Minibinder variants against a MmcQ/YjbR family protein

The target is the MmcQ/YjbR family DNA-binding protein from Flavobacteriales bacterium.

Target sequence: MSDCNYKMLSSNEIGNVLYCKEYQEMIIGVGTFILKFKDEQPKIFLKALLGTKDEYDLKKNHLVEKVFLKTPVKNMMLALSWEELNLSIDLLQVAFLNLEVSEILAVKI

Starting binder sequence: SKEADVVAVTDDGSMTALVAISIEDERTTIKIIFFNDEDEDEEPEMGPSKGFSRRIRIDNLGKDVTIDEAVERARDVIEDMGVNDLTFRLVSAN

The two are predicted to dock like this:
């Protein structure tokens, strides 16, 4: 069992983002999934969400019910509604903003 | 009510559609899950997929709809979305 002081960086209707400074780990809860990311993975995930949104926005495919996103787990994809996709993007963008603010304040003398 | 499951695969095997058809007295429902199968020797990476799902509901207007008619409608919808060269196989029906 690891001891970690998790801080909530963001929360909305689709989930939460928790951050552990001690292990530099980000836990992202989205719908029924929990994703535990290290290093650059959270930023790569946000980039993947934004890329997925851009692809469908260009096609203007309003008849699509779910969009699919590849995960680092082979043979597993996330299936998100348009609303869930946008909520996930917002969740991560707010989390990164709050993380940046927290780090600026911690450096202040 | 009548139900059928259909699989469609592109000639090169790169794309698969799973199609679930439900025919009730007043309504026919067609559910499509379309996905890209590109995991031959690639390292898993997060990113967009070409896959999607779609649900279509059609009023039967008092007509006796057959499974063959519903399958043909599913083919038309998939082809209208730009996916061609599909081979359809009926997996189950009742």
């Amino acid at each position: 069992m690891s001891d970690c002081n998790y801080k909530m960086l963001s929360s909305n209707e689709i989930g939460n983002v928790l951050y552990c400074k001690e292990y530099q780990e980000m836990i992202i809860g989205v719908g029924t999934f929990i994703l535990k990311f290290k290093d650059e993975q959270p930023k790569i995930f946000l980039k993947a969400l934004l890329g997925t949104k851009d692809e469908y926005d260009l096609k203007k495919n309003h008849l699509v019910e779910k969009v699919f996103l590849k995960t680092p787990v082979k043979n597993m994809m996330l299936a998100l509604s348009w609303e869930e996709l946008n909520l996930s993007i917002d969740l991560l963008q707010v989390a990164f903003l709050n993380l940046e603010v927290s780090e600026i304040l911690a450096v202040k003398i | 009510s009548k139900e059928a499951d259909v699989v469609a695969v592109t000639d090169d095997g790169s794309m698969t559609a799973l199609v679930a058809i439900s025919i009730e007295d007043e309504r026919t429902t067609i559910k499509i899950i379309f996905f890209n199968d590109e995991d031959e020797d690639e390292e898993p990476e997060m990113g967009p997929s070409k896959g999607f799902s779609r649900r279509i509901r059609i009023d039967n207007l008092g007509k006796d709809v057959t499974i063959d008619e519903a399958v043909e409608r599913a083919r038309d919808v998939i082809e209208d979305m730009g996916v061609n060269d599909l081979t359809f196989r009926l997996v189950s029906a009742n």

Every structure and every change in binding described here is a computed prediction, not a measurement.

1. Does changing the binder's Gly47 to Ser and Arg54 to Lys compromise binding relative to the starting design? Prediction: Yes, severely. In the starting design, loop residue Gly47 makes a backbone hydrogen bond with target Lys70, and Arg54, on strand 4, rests against target Leu63. The variant cannot be placed reliably on the target. The loop may need glycine's flexibility, but either replacement could be responsible. The starting sequence remains the working design.

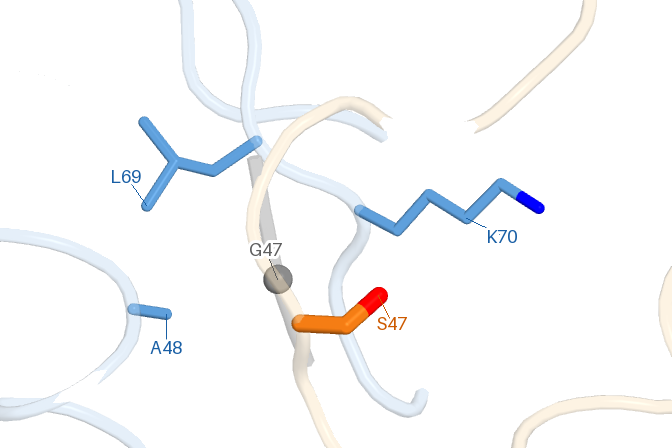
Gly47 to Ser, with the old side chain gray, the new one orange, and target Ala48, Leu69 and Lys70 blue. Here and below, any dashes link polar atoms that lie close in one sampled model; only those that persist from model to model count as bonds in the text.

2. How would you characterise the impact of Phe34 to Tyr and Phe52 to Tyr on the bound state? Prediction: It is destabilised, and neither is kept. Phe34, on strand 3, only grazes target Phe68, while Phe52, on strand 4, lies against target Tyr56 and Val64. An added hydroxyl could be costly to bury there, though the variant's placement is too uncertain to tell.

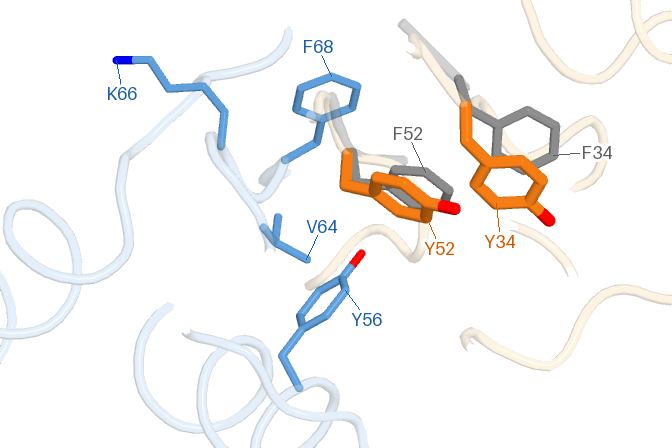
Phe52 to Tyr and Phe34 to Tyr, with target Tyr56, Val64, Lys66 and Phe68.

3. Would Arg54 to Ala be a step backward for this binder? Prediction: No, a step forward. Arginine touches target Leu63, whereas alanine meets target Val64, and binder Asn36 gains contact with target Met77. A small nonpolar side chain plausibly suits this hydrophobic stretch better than a long charged one. Ala54 enters the working design.

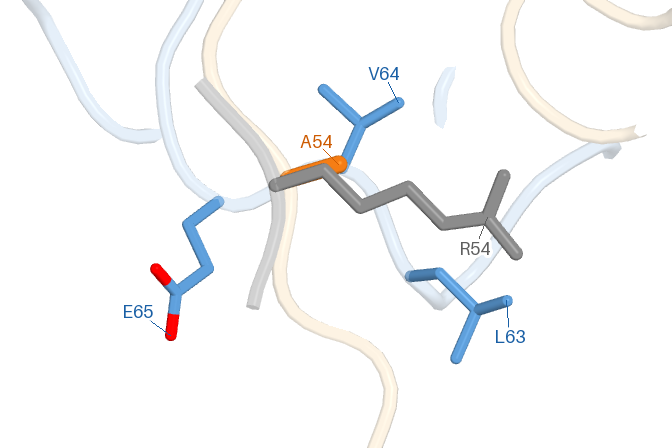
Arg54 to Ala, with target Leu63, Val64 and Glu65.

4. Do Glu40 to Gln and Arg55 to Lys compromise binding relative to the working design? Prediction: Yes, they do, and both are dropped. Loop position 40 trades a backbone hydrogen bond to target Lys74 for contact with target Asn75. On strand 4, Lys55 keeps the backbone bond with target Leu63 but lacks arginine's salt bridge to target Glu65. Which difference matters, if either, is unresolved.

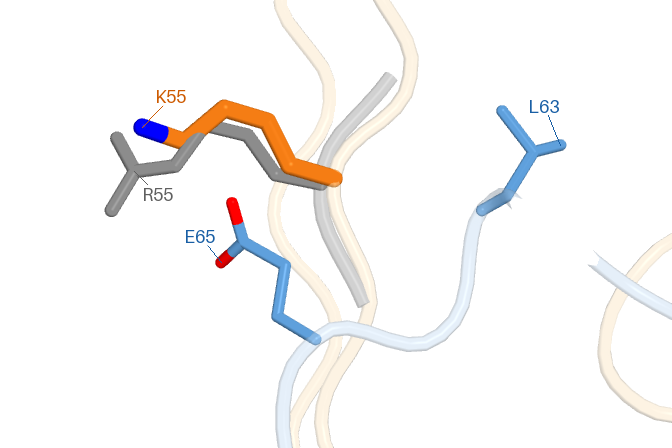
Arg55 to Lys, with target Leu63 and Glu65.

5. What do Ser49 to Ala and Ala54 to Glu do to the bound state? Prediction: They destabilise it greatly, and no dependable binding arrangement emerges. Alanine removes the hydroxyl that bonds loop residue Ser49 to the backbone of target Phe68, while glutamate would bring charge beside target Val64. Either could be costly, and neither is kept.

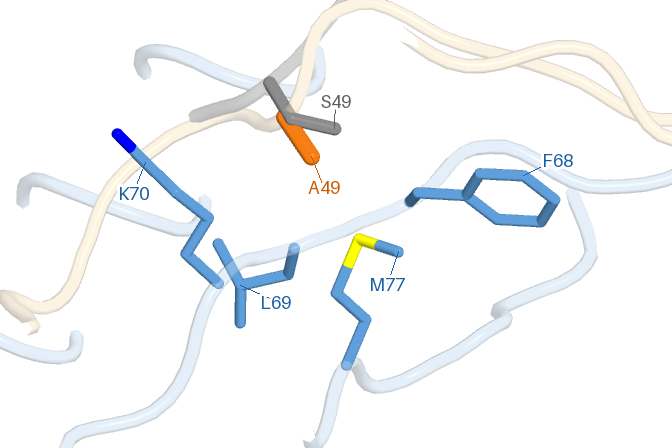
Ser49 to Ala, with target Phe68, Leu69, Lys70 and Met77.

6. Would Gly51 to Thr be a step backward? Prediction: Yes, binding worsens sharply. The backbone of this loop glycine hydrogen-bonds to target Tyr56 and Phe68, and with threonine the binder finds no convincing position. A branched side chain probably crowds this close approach or disfavors the backbone shape it requires. Gly51 stays.

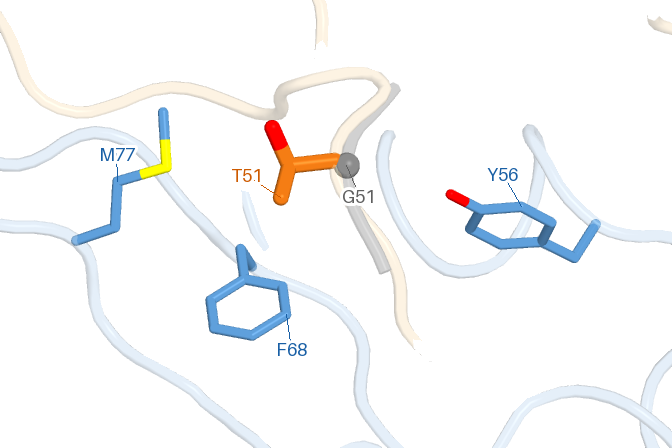
Gly51 to Thr, with target Tyr56, Phe68 and Met77.

7. Do Ser53 to Trp and Arg55 to Asp compromise binding? Prediction: Yes, severely, so both are set aside. Strand 4 keeps its backbone pairing, but Trp53 loses serine's extra hydrogen bond to the backbone of target Lys66. Asp55 puts a negative charge near target Glu65, where arginine forms a salt bridge. Bulk and repulsion may both contribute.

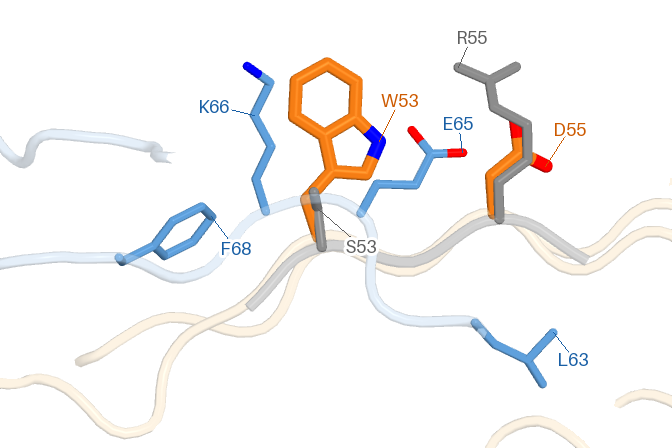
Ser53 to Trp and Arg55 to Asp, with target Leu63, Glu65, Lys66 and Phe68.

8. How do Met46 to Leu and Ser49 to Glu affect the bound state? Prediction: It is strongly destabilised, and the pair is discarded. Met46 reaches from the loop into a hydrophobic pocket formed by target Phe37, Ile44, Phe45 and Pro72. Leucine may fit it less well, or Glu49 may disturb the bond to target Phe68. Without a trustworthy model of the complex, both remain guesses.

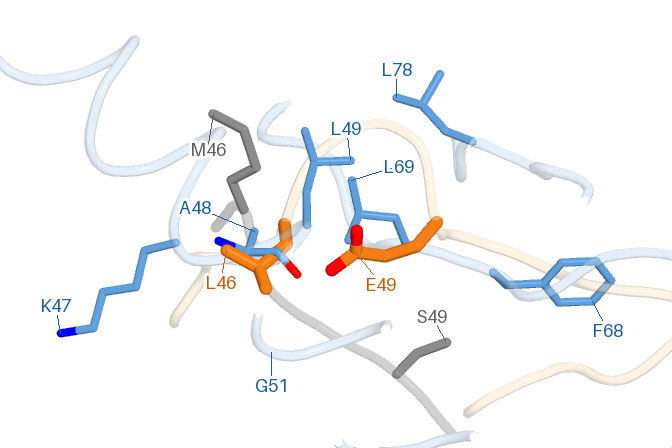
Met46 to Leu and Ser49 to Glu laid onto the working design's pose, with target residues including Ala48, Phe68, Leu69 and Leu78.

9. Would Phe34 to Val and Asn36 to Glu set this binder back? Prediction: No, they move it forward. Position 34 only brushes target Phe68 with either side chain. Further along strand 3, position 36 exchanges contact with target Met77 for a salt bridge to target Lys70, and binder Ser49 regains backbone pairing with target Phe68. The charge pair is a plausible cause, but its effect is not isolated. Both replacements join the working design.

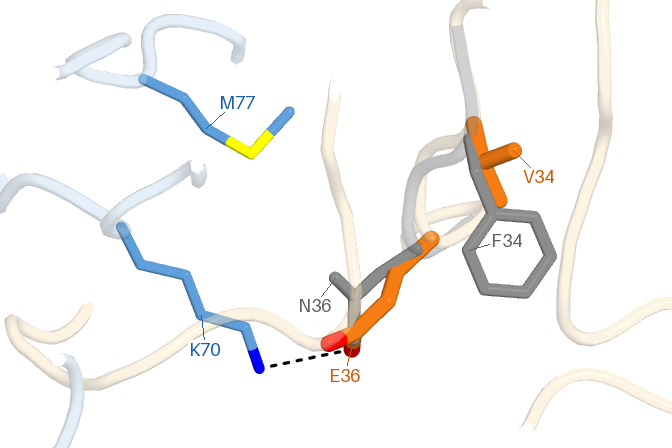
Asn36 to Glu and Phe34 to Val, with target Lys70 and Met77.

10. Does Phe35 to Tyr compromise binding relative to the working design? Prediction: No, it roughly matches it. Either ring on strand 3 merely skims target Phe68 and Met77, so the hydroxyl seems to have little to gain or disturb. Phe35 is retained.

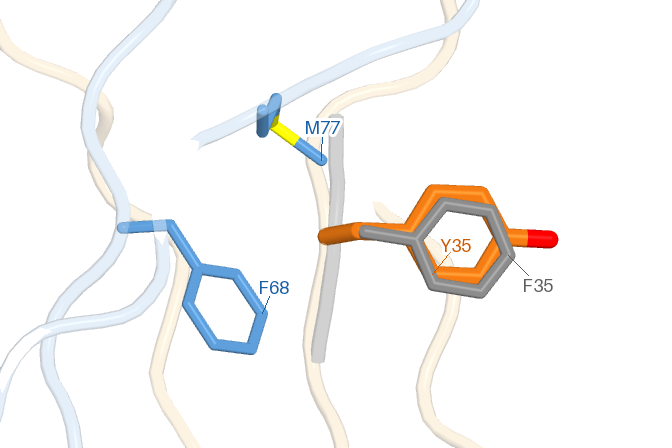
Phe35 to Tyr, with target Phe68 and Met77.

11. How would you characterise the impact of Phe52 to Ile and Ser53 to Arg? Prediction: The bound state is destabilised. Ile52 still touches target Val64 but loses the ring's contact with target Val67. Arg53 gains a salt bridge to target Glu65, yet sits near the positive target Lys66. Thinner packing or repulsion may outweigh the gain, and neither replacement is carried forward.

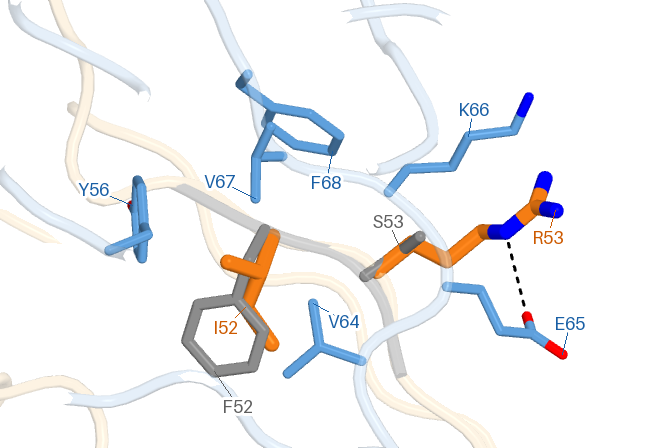
Ser53 to Arg and Phe52 to Ile, with target Tyr56 and Val64 through Phe68.

12. Would Ser49 to Tyr and Ser53 to Gln be a step backward? Prediction: Yes, binding worsens, so both serines stay. Tyr49 adds contacts with target Leu69 and Met77, but binder Glu36 loses its salt bridge to target Lys70, perhaps crowded by the ring. Gln53 gives up serine's side-chain bond to target Lys66. A broader contact surface need not be a better one.

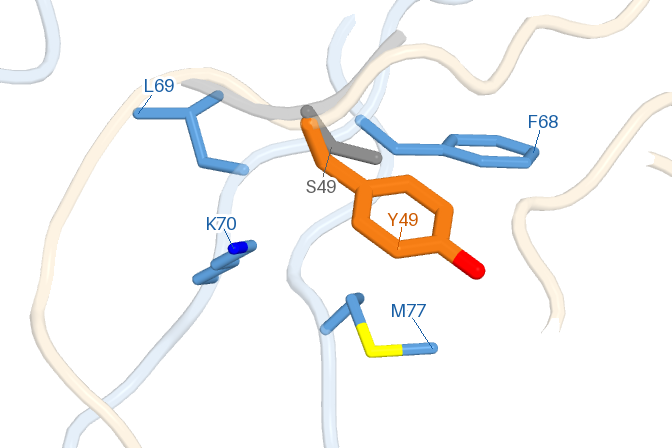
Ser49 to Tyr, with target Phe68, Leu69, Lys70 and Met77.

13. Does Ser53 to Glu compromise binding? Prediction: No, it comes out about level. Glutamate loses the side-chain bond to target Lys66 and approaches the like-charged target Glu65, while binder Arg57 gains a possibly compensating salt bridge to that same Glu65. Serine's hydroxyl thus appears dispensable, though the working design keeps Ser53.

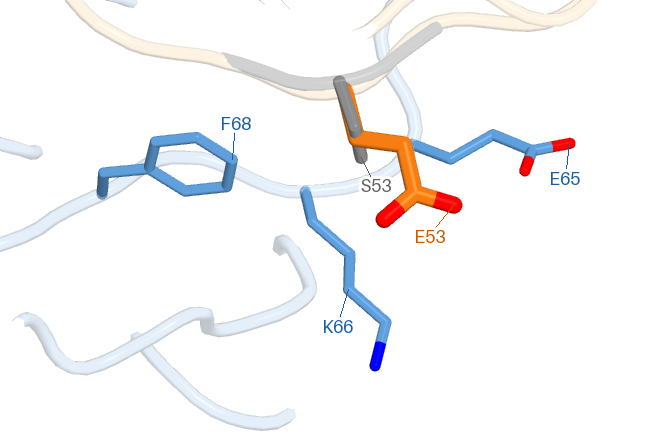
Ser53 to Glu, with target Glu65, Lys66 and Phe68.

14. What do Ser22 to Asn and Met46 to Trp do to the bound state? Prediction: They stabilise it. Trp46 retains methionine's contacts with target Phe37, Ile44, Phe45 and Pro72, and also reaches target Leu35, Leu69, Thr71 and Leu78. Position 22, on strand 2, has no lasting contact before or after. The large indole ring probably fills the pocket more completely, although a contribution from Asn22 cannot be excluded. Both enter the working design.

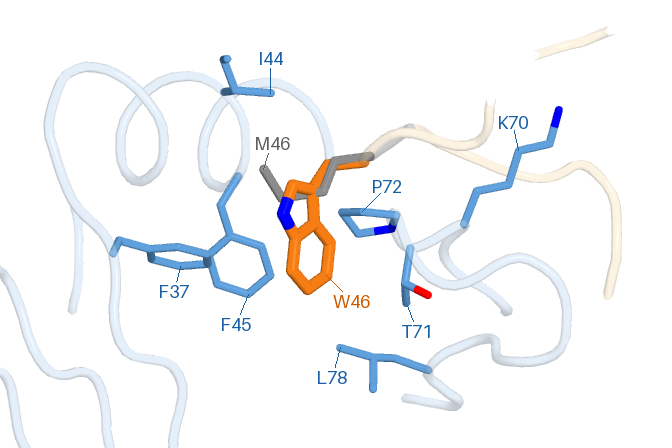
Met46 to Trp, with target residues including Phe37, Ile44, Phe45, Pro72 and Leu78.

15. Would Arg55 to Gly be a step backward? Prediction: No, more like standing still. The salt bridge and packing with target Glu65 disappear, but the backbone bond with target Leu63 survives. This suggests that the main chain matters more here than the charge pair. Arg55 remains.

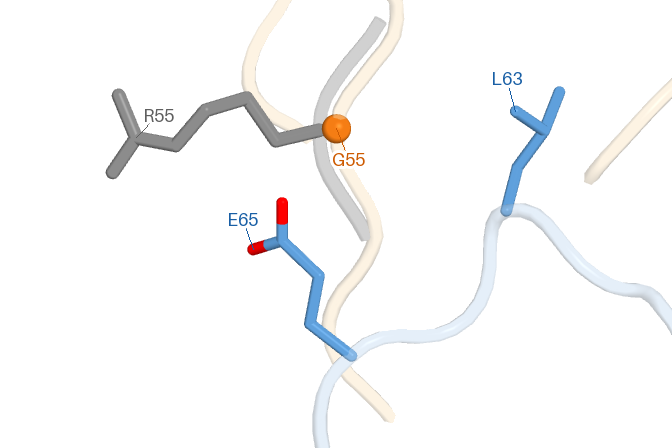
Arg55 to Gly, with target Leu63 and Glu65.

16. Do Glu38 to Met and Ala54 to Arg compromise binding? Prediction: Yes, they do, and neither is kept. Loop residue Glu38 hardly reaches target Lys74, and methionine finds no regular partner. Arg54 shifts from target Val64 to Leu63, and binder Arg55 loses its backbone bond with that leucine. Variant 3, which isolates position 54, makes the arginine the likelier cause.

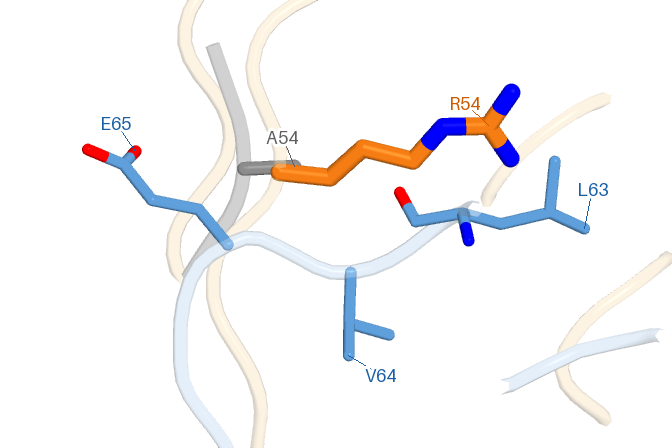
Ala54 to Arg, with target Leu63, Val64 and Glu65.

17. How does Glu36 to Arg affect the bound state? Prediction: It is essentially unaltered. The salt bridge with target Lys70 gives way to neighbouring positive charges, so the contacts do not explain the tolerance. This also casts doubt on that bridge as the source of the predicted gain in variant 9. Glu36 stays.

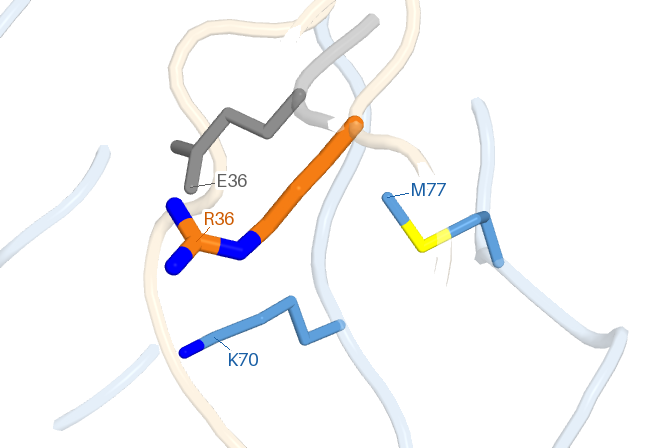
Glu36 to Arg, with target Lys70 and Met77.

The best design overall is variant 14, carrying Ser22 to Asn, Phe34 to Val, Asn36 to Glu, Met46 to Trp and Arg54 to Ala. Its predicted binding is far better than the starting design's, and its interface is modelled with confidence.

Final binder sequence: SKEADVVAVTDDGSMTALVAINIEDERTTIKIIVFEDEDEDEEPEWGPSKGFSARIRIDNLGKDVTIDEAVERARDVIEDMGVNDLTFRLVSAN

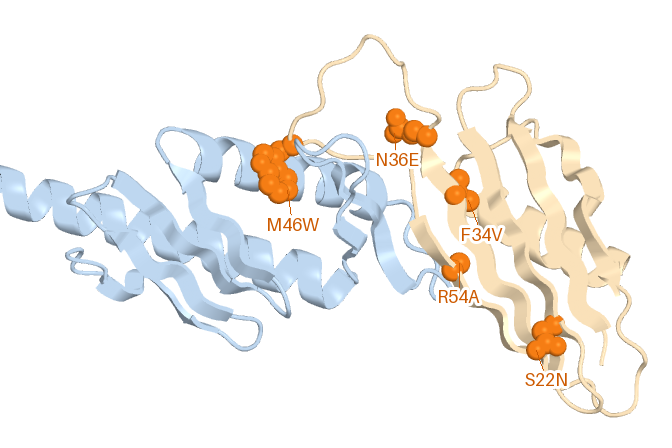
The final complex, with the target pale blue, the binder pale orange, and side chains that differ from the start as orange spheres.

What does this target want from a binder? The predictions favor a loop and strand, binder positions 47 to 55, that pair backbone to backbone with the target from Leu63 to Lys70. Alongside, they favor a large hydrophobic side chain at binder position 46, with tryptophan in the best design, facing target Phe37, Ile44 and Phe45. Within the binder's paired stretch, the clearest preferences are glycine at 51 and alanine over arginine at 54. Glycine at 47, serine at 49 and phenylalanine at 52 also look worth keeping, though that evidence comes from double replacements.

The predictions argue against threonine at binder position 51 and long charged side chains at 54 and, less certainly, against tryptophan, arginine or glutamine at 53 and aspartate or lysine at 55. The salt bridges from binder positions 36 and 55 can each be lost at little predicted cost, so backbone fit and hydrophobic packing appear to come first.